A binder for methylmalonyl-CoA epimerase faces a site of mixed chemistry, where aliphatic side chains lie among carboxylates, histidines, arginines and a glycine-rich stretch of backbone. Covering the nonpolar groups is generally rewarding, but any polar group buried along with them loses its water and needs a new partner.

The target sequence: MKIVKIDHIGIAVRALDEIDPALRELLAASGVPHEEVVEDQGVKTTSYRAGESGLEFLETLDEENGPVAKYLAKRGPGLHHVCLRVDDLEETLAHLKERGVQLIDEKPRLGAGGCRIAFIHPRSAGGILIELSAPAS

The starting binder, a nanobody: EVQLVESGGGLVQPGRSLTLSCAASGHTFSNYVMGWYRQAPGKQRELVAMIDGGRTNYADSVKGRFTISRDNAKNSIYLQMNSLRPEDTALYYCAAAPRHSSLDLYWGQGTQVTVSS

Predicted complex (target, then binder):
Amino acid sequence: MKIVKIDHIGIAVRALDEIDPALRELLAASGVPHEEVVEDQGVKTTSYRAGESGLEFLETLDEENGPVAKYLAKRGPGLHHVCLRVDDLEETLAHLKERGVQLIDEKPRLGAGGCRIAFIHPRSAGGILIELSAPAS
Amino acid sequence: EVQLVESGGGLVQPGRSLTLSCAASGHTFSNYVMGWYRQAPGKQRELVAMIDGGRTNYADSVKGRFTISRDNAKNSIYLQMNSLRPEDTALYYCAAAPRHSSLDLYWGQGTQVTVSS
């Protein structure tokens, strides 16, 4: 049971143009970013590669509704979550639960990229939302 | 409006087969991870099978018996369930995951599969 890498960092912003164009150009130097619009949840995502890791920017398209809008209203823009790739998600969750770590997800759920995921509650992680991910078995 | 609609459930005898279908509308899910969950009475919902592009994954309890497939032209996924057992009795849900894991999953209403002799 171990952390293999930082898979990605999610960053909530009110608009991507709040990121300096020169910085966005630097981020894009490793490849064209992947953009996705999820209209019914009011979210646009823009994902950049940074070595083995990713930077995922989350924009709300609807200031009042949706998961990113709710986050921005409560927390403002900034670090939304850190995703850690682990070698065995079920073993890691069982261990953390036994040790009294507060889990949002006690069992894996469906995640992007063919991965299984689970969230650790921010209260057990210094105020940071931590996502654990593992490849589909 | 985004909808996932399951069909194909029913009552079958052990050892028989069923094919579940999930038709999606209101959004194109070709780039989404999609999957099947099931929930037996009194148990938590569990992931059974998932598909992402050409990659598939299965719960250990169904490997070799169940096959997930996708038809992007019909915006649909399927679950072929062979060699059914009473333990497979559950409400089966179609789900779709947006690319970013912090977004809400889309869920269907479920279709009942009952395996009994």
């Amino acid at each position: 049971m171990k952390i293999v890498k930082i898979d990605h960092i999610g960053i909530a912003v009110r608009a991507l143009d709040e990121i300096d164009p020169a910085l966005r150009e630097l981020l894009a130097a490793s490849g064209v970013p992947h953009e996705e619009v999820v209209e019914d949840q009011g979210v646009k995502t823009t994902s950049y590669r940074a070595g083995e890791s990713g930077l995922e920017f989350l924009e709300t398209l609807d200031e009042e509704n949706g998961p990113v809008a709710k986050y921005l209203a409560k927390r403002g823009p900034g670090l939304h979550h850190v995703c850690l790739r682990v070698d065995d998600l079920e073993e890691t969750l069982a261990h953390l639960k036994e040790r009294g770590v507060q889990l949002i997800d006690e069992k894996p759920r469906l995640g992007a990229g063919g991965c299984r995921i689970a969230f650790i509650h921010p209260r057990s992680a210094g105020g940071i939302l931590i996502e654990l991910s593992a490849p589909a078995s | 409006e985004v909808q996932l609609v399951e069909s194909g459930g029913g009552l079958v005898q052990p050892g028989r087969s069923l094919t579940l279908s999930c038709a999606a509308s209101g959004h194109t899910f070709s780039n989404y991870v999609m999957g099947w969950y099931r929930q037996a009475p009194g148990k938590q919902r569990e992931l059974v099978a998932m598909i992402d592009g050409g990659r598939t994954n299965y719960a250990d309890s169904v490997k070799g018996r169940f096959t997930i497939s996708r038809d992007n032209a019909k915006n649909s996924i399927y679950l072929q369930m062979n060699s059914l057992r009473p333990e497979d009795t559950a409400l089966y849900y179609c789900a779709a995951a947006p690319r970013h894991s912090s977004l809400d999953l889309y869920w269907g209403q479920g279709t009942q599969v009952t395996v009994s002799s």

All structures and binding effects here come from computation, not experiment. Residues are numbered sequentially along each chain, without an antibody numbering scheme. Each design alters the incumbent, the best design so far, and changed residues always belong to the binder.

Asn57Asp, in CDR2, is predicted to be tolerated but brings no gain, so the start remains the incumbent. Asn57 rests against target Ala136 and hydrogen-bonds to Ser137. The variant cannot be placed reliably, leaving the aspartate's contacts unknown.

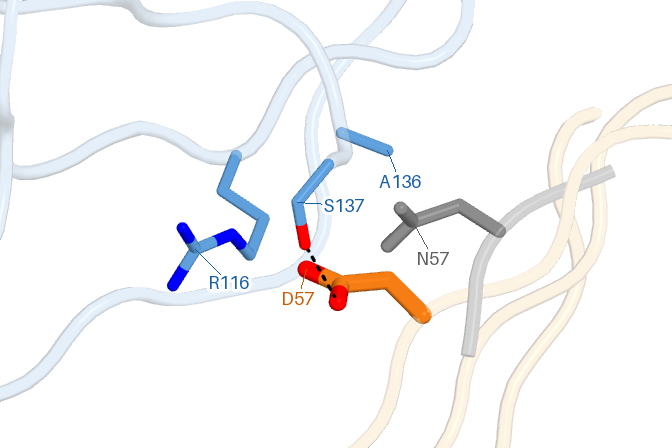
Asn57Asp near target Arg116, Ala136 and Ser137, with the old side chain gray, the new one orange and target residues blue. Only one of the repeated predictions is pictured each time, with dashes for its possible hydrogen bonds; a bond that most other predictions lack is treated as absent in the text.

Tyr32Lys, in CDR1, is expected to hurt and is dropped. The tyrosine only grazes target Glu36 and Val38, and with no dependable structure for the variant, the contacts do not explain the loss.

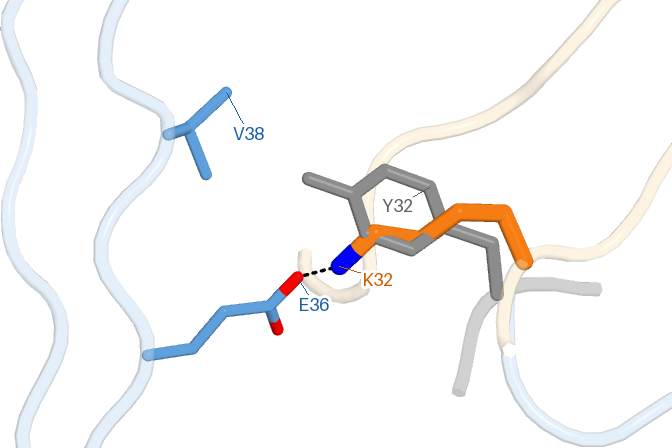
Tyr32Lys with target Glu36 and Val38.

Leu103Pro, in CDR3, is computed to be highly favorable and gives the new incumbent. Leucine lies against target Val38 and Val43, whereas proline, in a shifted pose, meets Ile104 and Phe119 and makes a backbone hydrogen bond to Arg109. Binder Asn31 and Tyr32 gain contact with target Val38 and Asp40, respectively, although binder Asp52 loses its bond to target Gly114. Proline restricts the backbone and may favor a loop shape suited to this new seating.

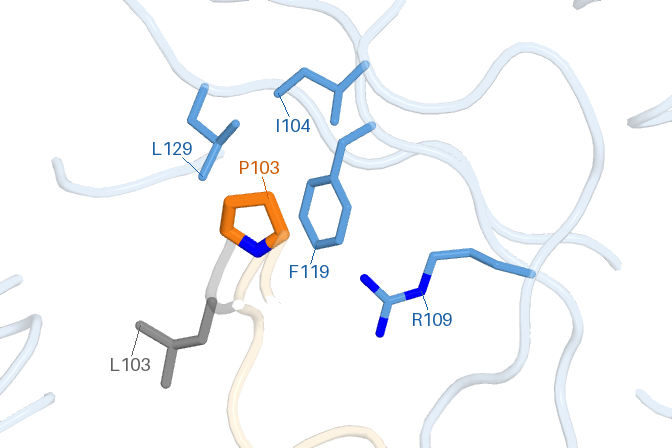
Leu103Pro, with the old binder overlaid on the new pose, beside target Ile104, Arg109, Phe119 and Leu129.

With Ser101Leu, the nanobody is far less likely to bind, by the model, and serine stays. Its hydroxyl hydrogen-bonds to target His8, His81 and Glu131. The variant's pose is uncertain, but a leucine side chain cannot make these bonds.

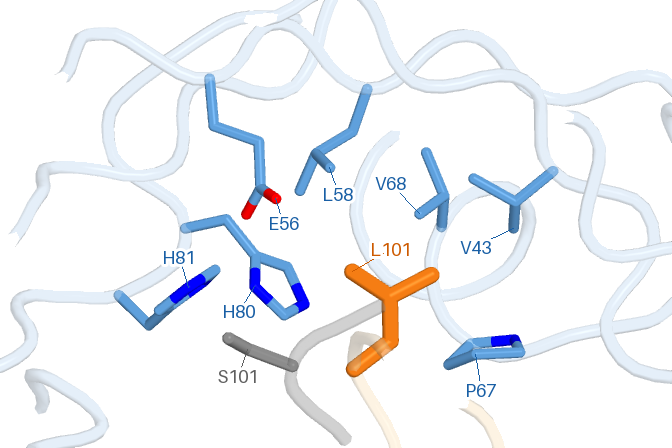
Ser101Leu with target residues including Glu56, His80 and His81.

Gly26Lys, in CDR1, is computed to be unfavorable and is discarded. Glycine brushes target Asp40, and lysine finds no lasting partner despite its complementary charge. Neighboring contacts rearrange, with binder Asn31 leaving target Val38, so the loop may depend on glycine's flexibility.

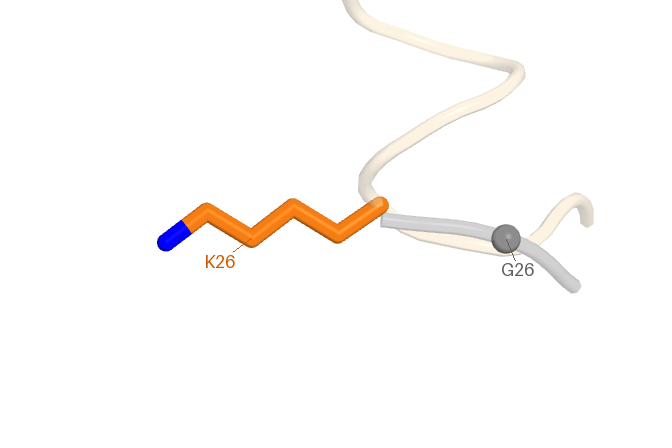
Gly26Lys, with the old binder overlaid on the new pose and no target residue near enough to draw.

His100Ile/Asp104His, in CDR3, is predicted to be damaging, and neither change is kept. Isoleucine retains the contact with target Val43 but exchanges Gln41 for Pro67. At binder position 104, a faint contact with target Gln41 also disappears. The cost cannot be assigned to either change alone.

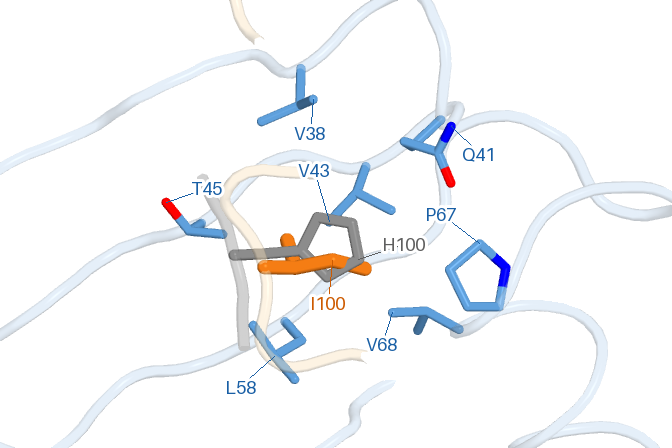
His100Ile with target residues including Gln41, Val43 and Pro67.

Gly53Asn/Asn57Phe, in CDR2, is expected to help, and both changes pass into the incumbent. Position 53 has no persistent target contact before or after. Asn57, which in the shifted pose hydrogen-bonds to target Ser137 and the Gly114 backbone, gives way to a ring lying against Arg116 and Ala136. An aromatic face can suit arginine's flat, extended side chain. Binder Asp52 also regains its bond to target Gly114.

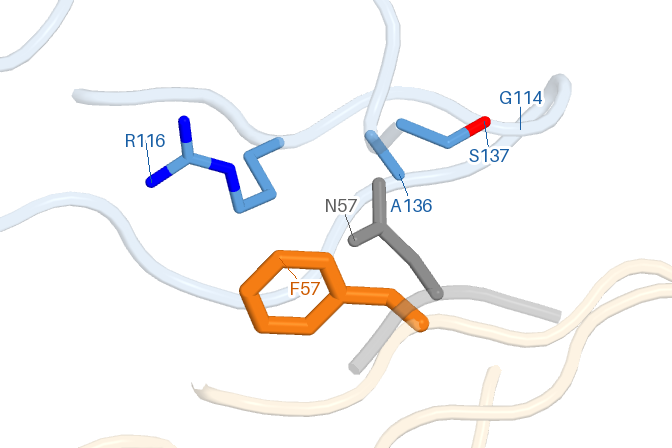
Asn57Phe with target Gly114, Arg116, Ala136 and Ser137.

Phe57Ala makes binding less likely, by the model, so phenylalanine remains. Alanine still reaches target Ala136 but not Arg116. Because binder Asn53 is unchanged, this comparison supports a contribution from the ring itself, while leaving the value of Asn53 open.

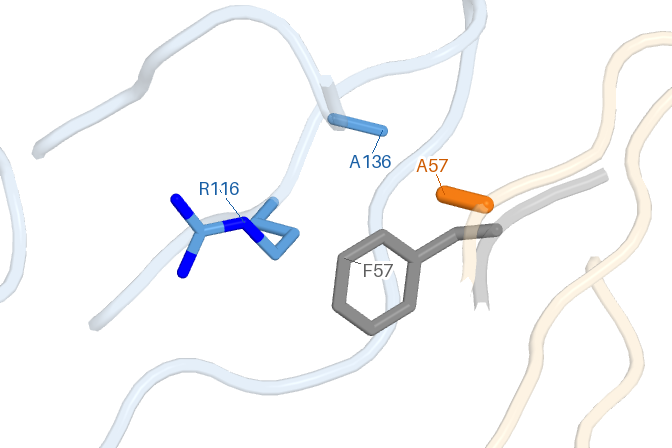
Phe57Ala with target Arg116 and Ala136.

His100Trp is predicted to be advantageous and is carried forward. Histidine contacts target Val38, Gln41 and Val43. Tryptophan keeps both valines, extends to Leu58, Pro67, Val68 and His80, and hydrogen-bonds to Gln41. The larger indole appears to fill a mostly nonpolar pocket while still offering a polar group.

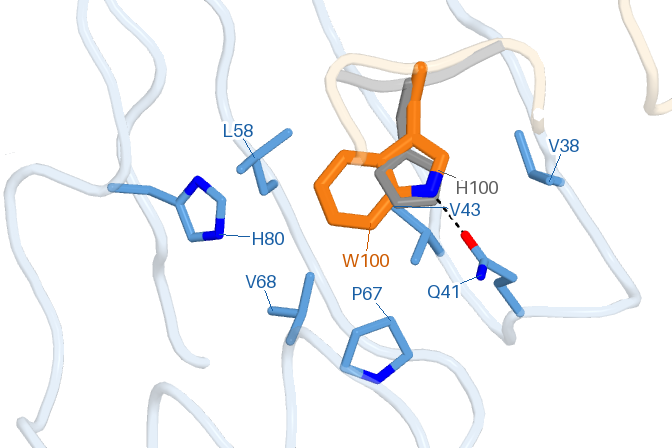
His100Trp with target Val38, Gln41, Val43, Leu58, Pro67, Val68 and His80.

Asn31Ser, in CDR1, is computed to be about neutral, and the incumbent stands. Both residues touch target Val38 and hydrogen-bond to the backbone of Glu39 and Asp40, suggesting that either small polar side chain can serve.

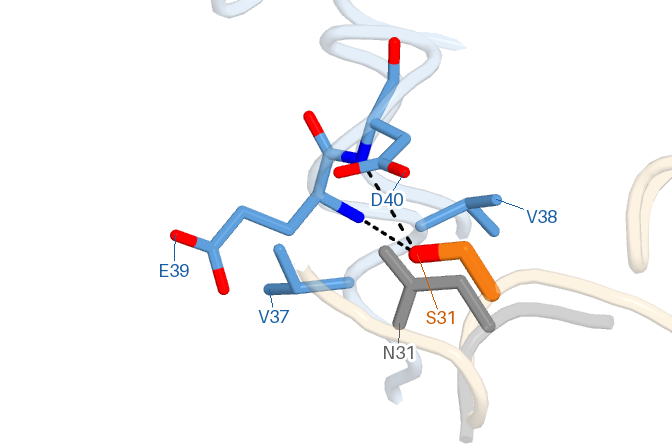
Asn31Ser with target Val37, Val38, Glu39 and Asp40.

Ala95Tyr, at the base of CDR3, is expected to hurt severely and is rejected. Either residue only skims target Leu110, yet CDR1 contacts reorganize, and binder Asn31 loses its hold on target Val38 and Glu39. The bulky ring may act indirectly, by disturbing the nanobody's own packing.

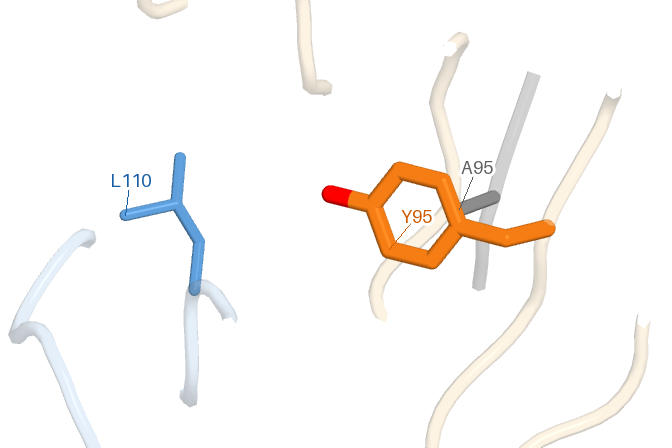
Ala95Tyr with target Leu110.

Met50His/Asp52Ser, in CDR2, is computed to be unfavorable and is set aside. Methionine spans target Leu110, Gly114, Cys115 and Arg116, whereas histidine reaches only Leu110 and Gly114. Serine loses the aspartate's hydrogen bonds to the target backbone at Gly113 and Gly114. Either loss, or both, could be responsible.

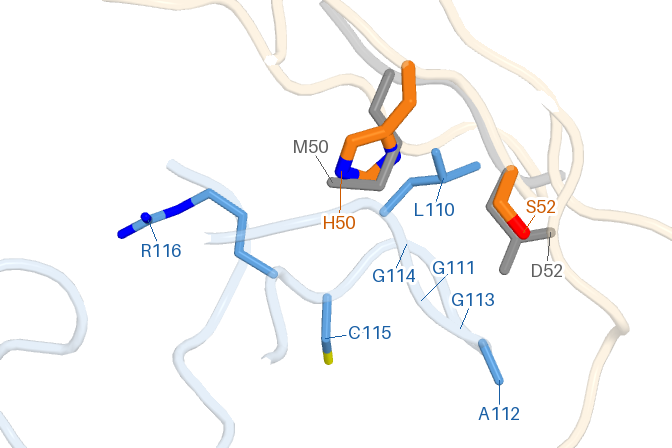
Met50His/Asp52Ser with the target segment from Leu110 to Arg116.

Asp104Glu is predicted to be tolerated, without displacing the incumbent. Aspartate hydrogen-bonds to target Gln41 and, through its backbone, to Arg109, while the longer glutamate makes only glancing contact with them. These particular bonds seem to add little net benefit.

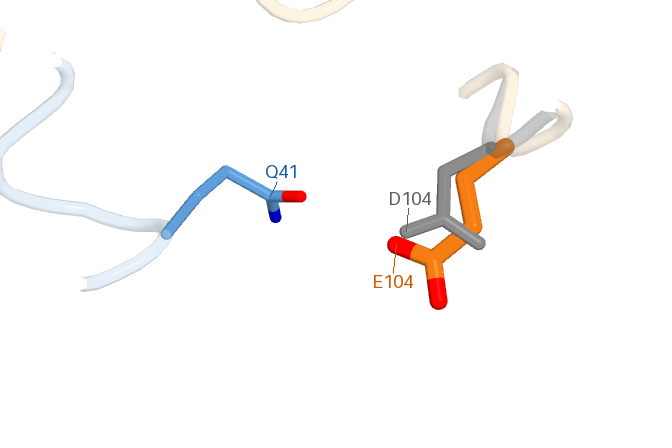
Asp104Glu with target Gln41.

Met34Trp, in CDR1, is expected neither to help nor to hurt, and methionine is retained. Both residues lie at the fringe of target Leu110, so the added bulk buys no substantial contact.

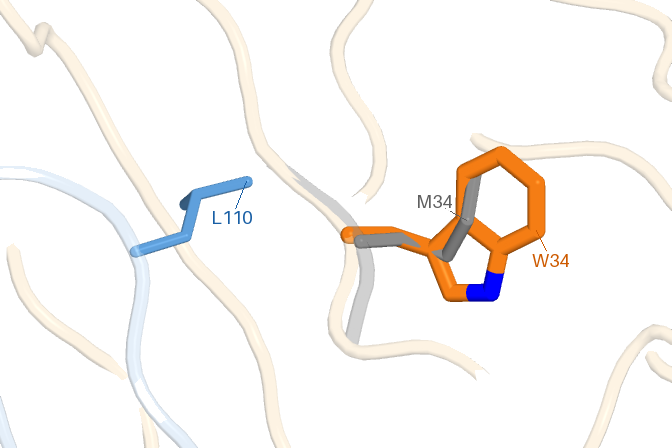
Met34Trp with target Leu110.

Ala95Arg leaves the design far less likely to bind, by the model, and is not kept. Alanine has little contact with target Leu110, and the variant yields no trustworthy pose. Taken with the tyrosine result, this suggests too little room for a large side chain, whether aromatic or charged.

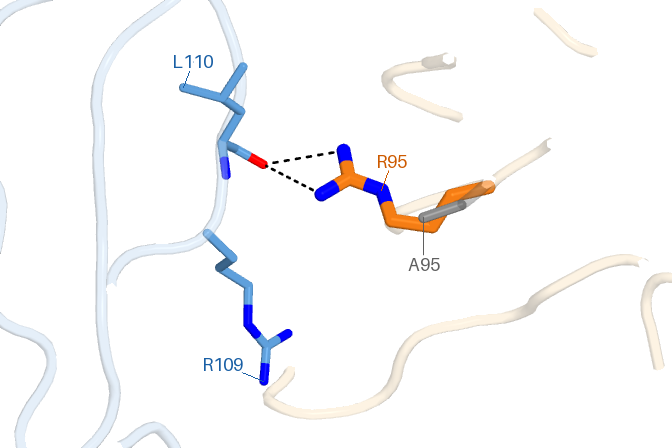
Ala95Arg with target Arg109 and Leu110.

Ser101Leu, now in the incumbent carrying Trp100, is predicted to be very damaging, and serine again stays. Here leucine can be placed, against target His81, Phe119 and Glu131, but the hydrogen bonds to His8, His81 and Glu131 are gone. Covering these polar groups with hydrocarbon probably costs more than the packing returns.

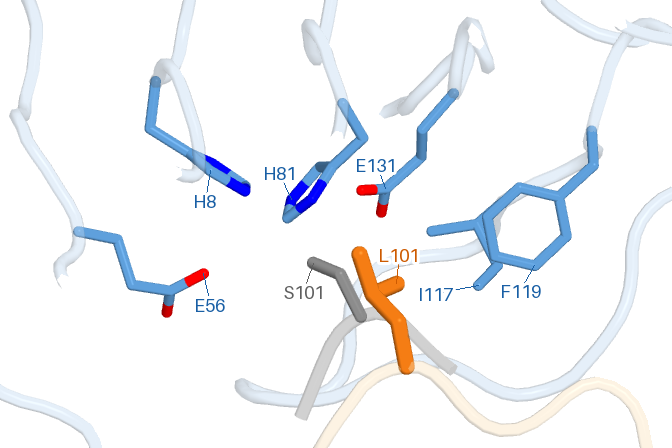
Ser101Leu with target residues including His8, His81, Phe119 and Glu131.

Gly35Ala/Trp100Asn is computed to be strongly unfavorable, and the incumbent holds. Alanine, in CDR1, presses more closely on target Leu110, while asparagine contacts only Val38 and Gln41, vacating most of the tryptophan's pocket. That vacancy is a plausible cause, although the paired change prevents a clean assignment.

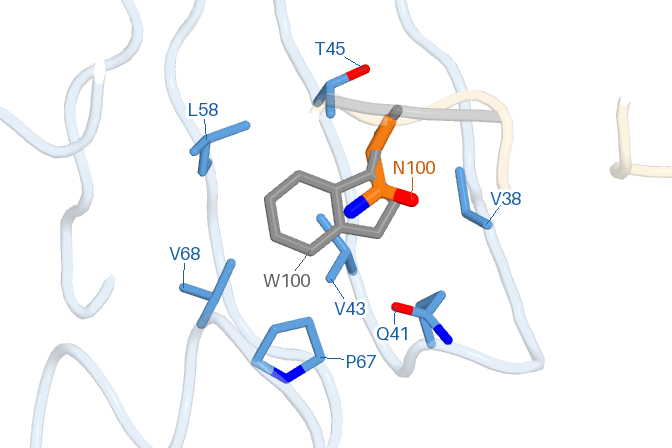
Trp100Asn with target residues including Val38, Gln41, Val43 and Leu58.

Trp100Ser is expected to hurt greatly and is dropped. Serine scarcely reaches target Val38 and Gln41 and loses the indole's other contacts. This single change supports the inference that the pocket needs filling.

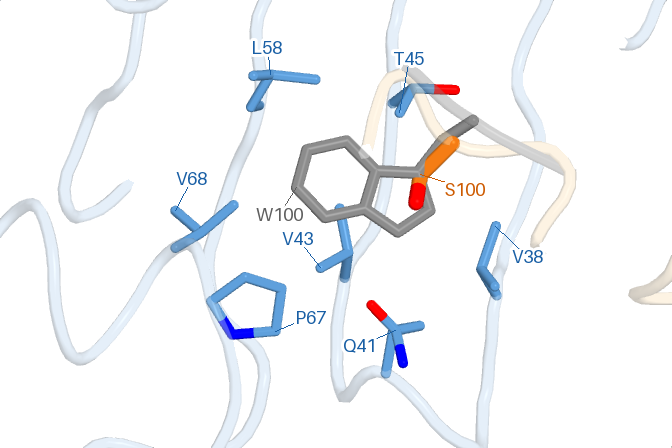
Trp100Ser with target residues including Val38, Gln41, Pro67 and Val68.

The best design overall carries Gly53Asn/Asn57Phe/His100Trp/Leu103Pro. By the model, it is far more likely to bind than the start, and its interface is predicted with confidence.

Its sequence: EVQLVESGGGLVQPGRSLTLSCAASGHTFSNYVMGWYRQAPGKQRELVAMIDNGRTFYADSVKGRFTISRDNAKNSIYLQMNSLRPEDTALYYCAAAPRWSSPDLYWGQGTQVTVSS

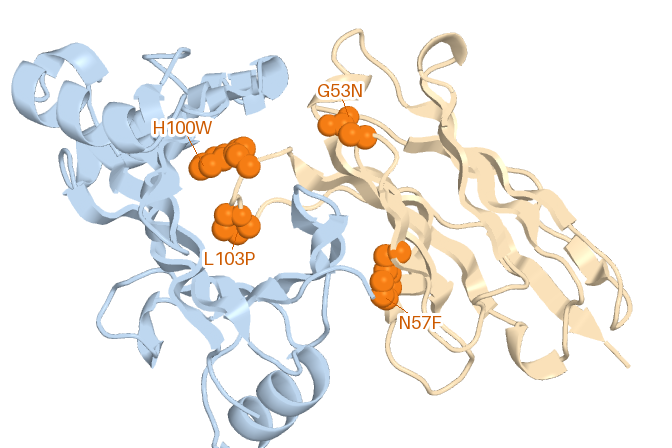
The whole final complex, with the target pale blue, the binder pale orange and side chains that differ from the start as orange spheres.

For this target, the predictions favor a CDR3 that matches its chemistry to each neighboring patch. It should offer a large aromatic at position 100 for the pocket around target Val43, Leu58 and Val68, a small hydroxyl at 101 for target His8, His81 and Glu131, and proline at 103 beside target Arg109. In CDR2, they favor an aromatic at 57 against target Arg116, with binder Met50 and Asp52 kept together along the target's glycine-rich stretch. Binder position 31 accepts asparagine or serine, 34 methionine or tryptophan, and 104 either acid.

The changes to avoid, on the same predictions, are shrinking binder residue 100 or 57, putting hydrocarbon in place of the hydroxyl at 101, introducing lysine at 26 or 32, and adding bulk at 95, where a small residue appears to matter even though it hardly meets the target.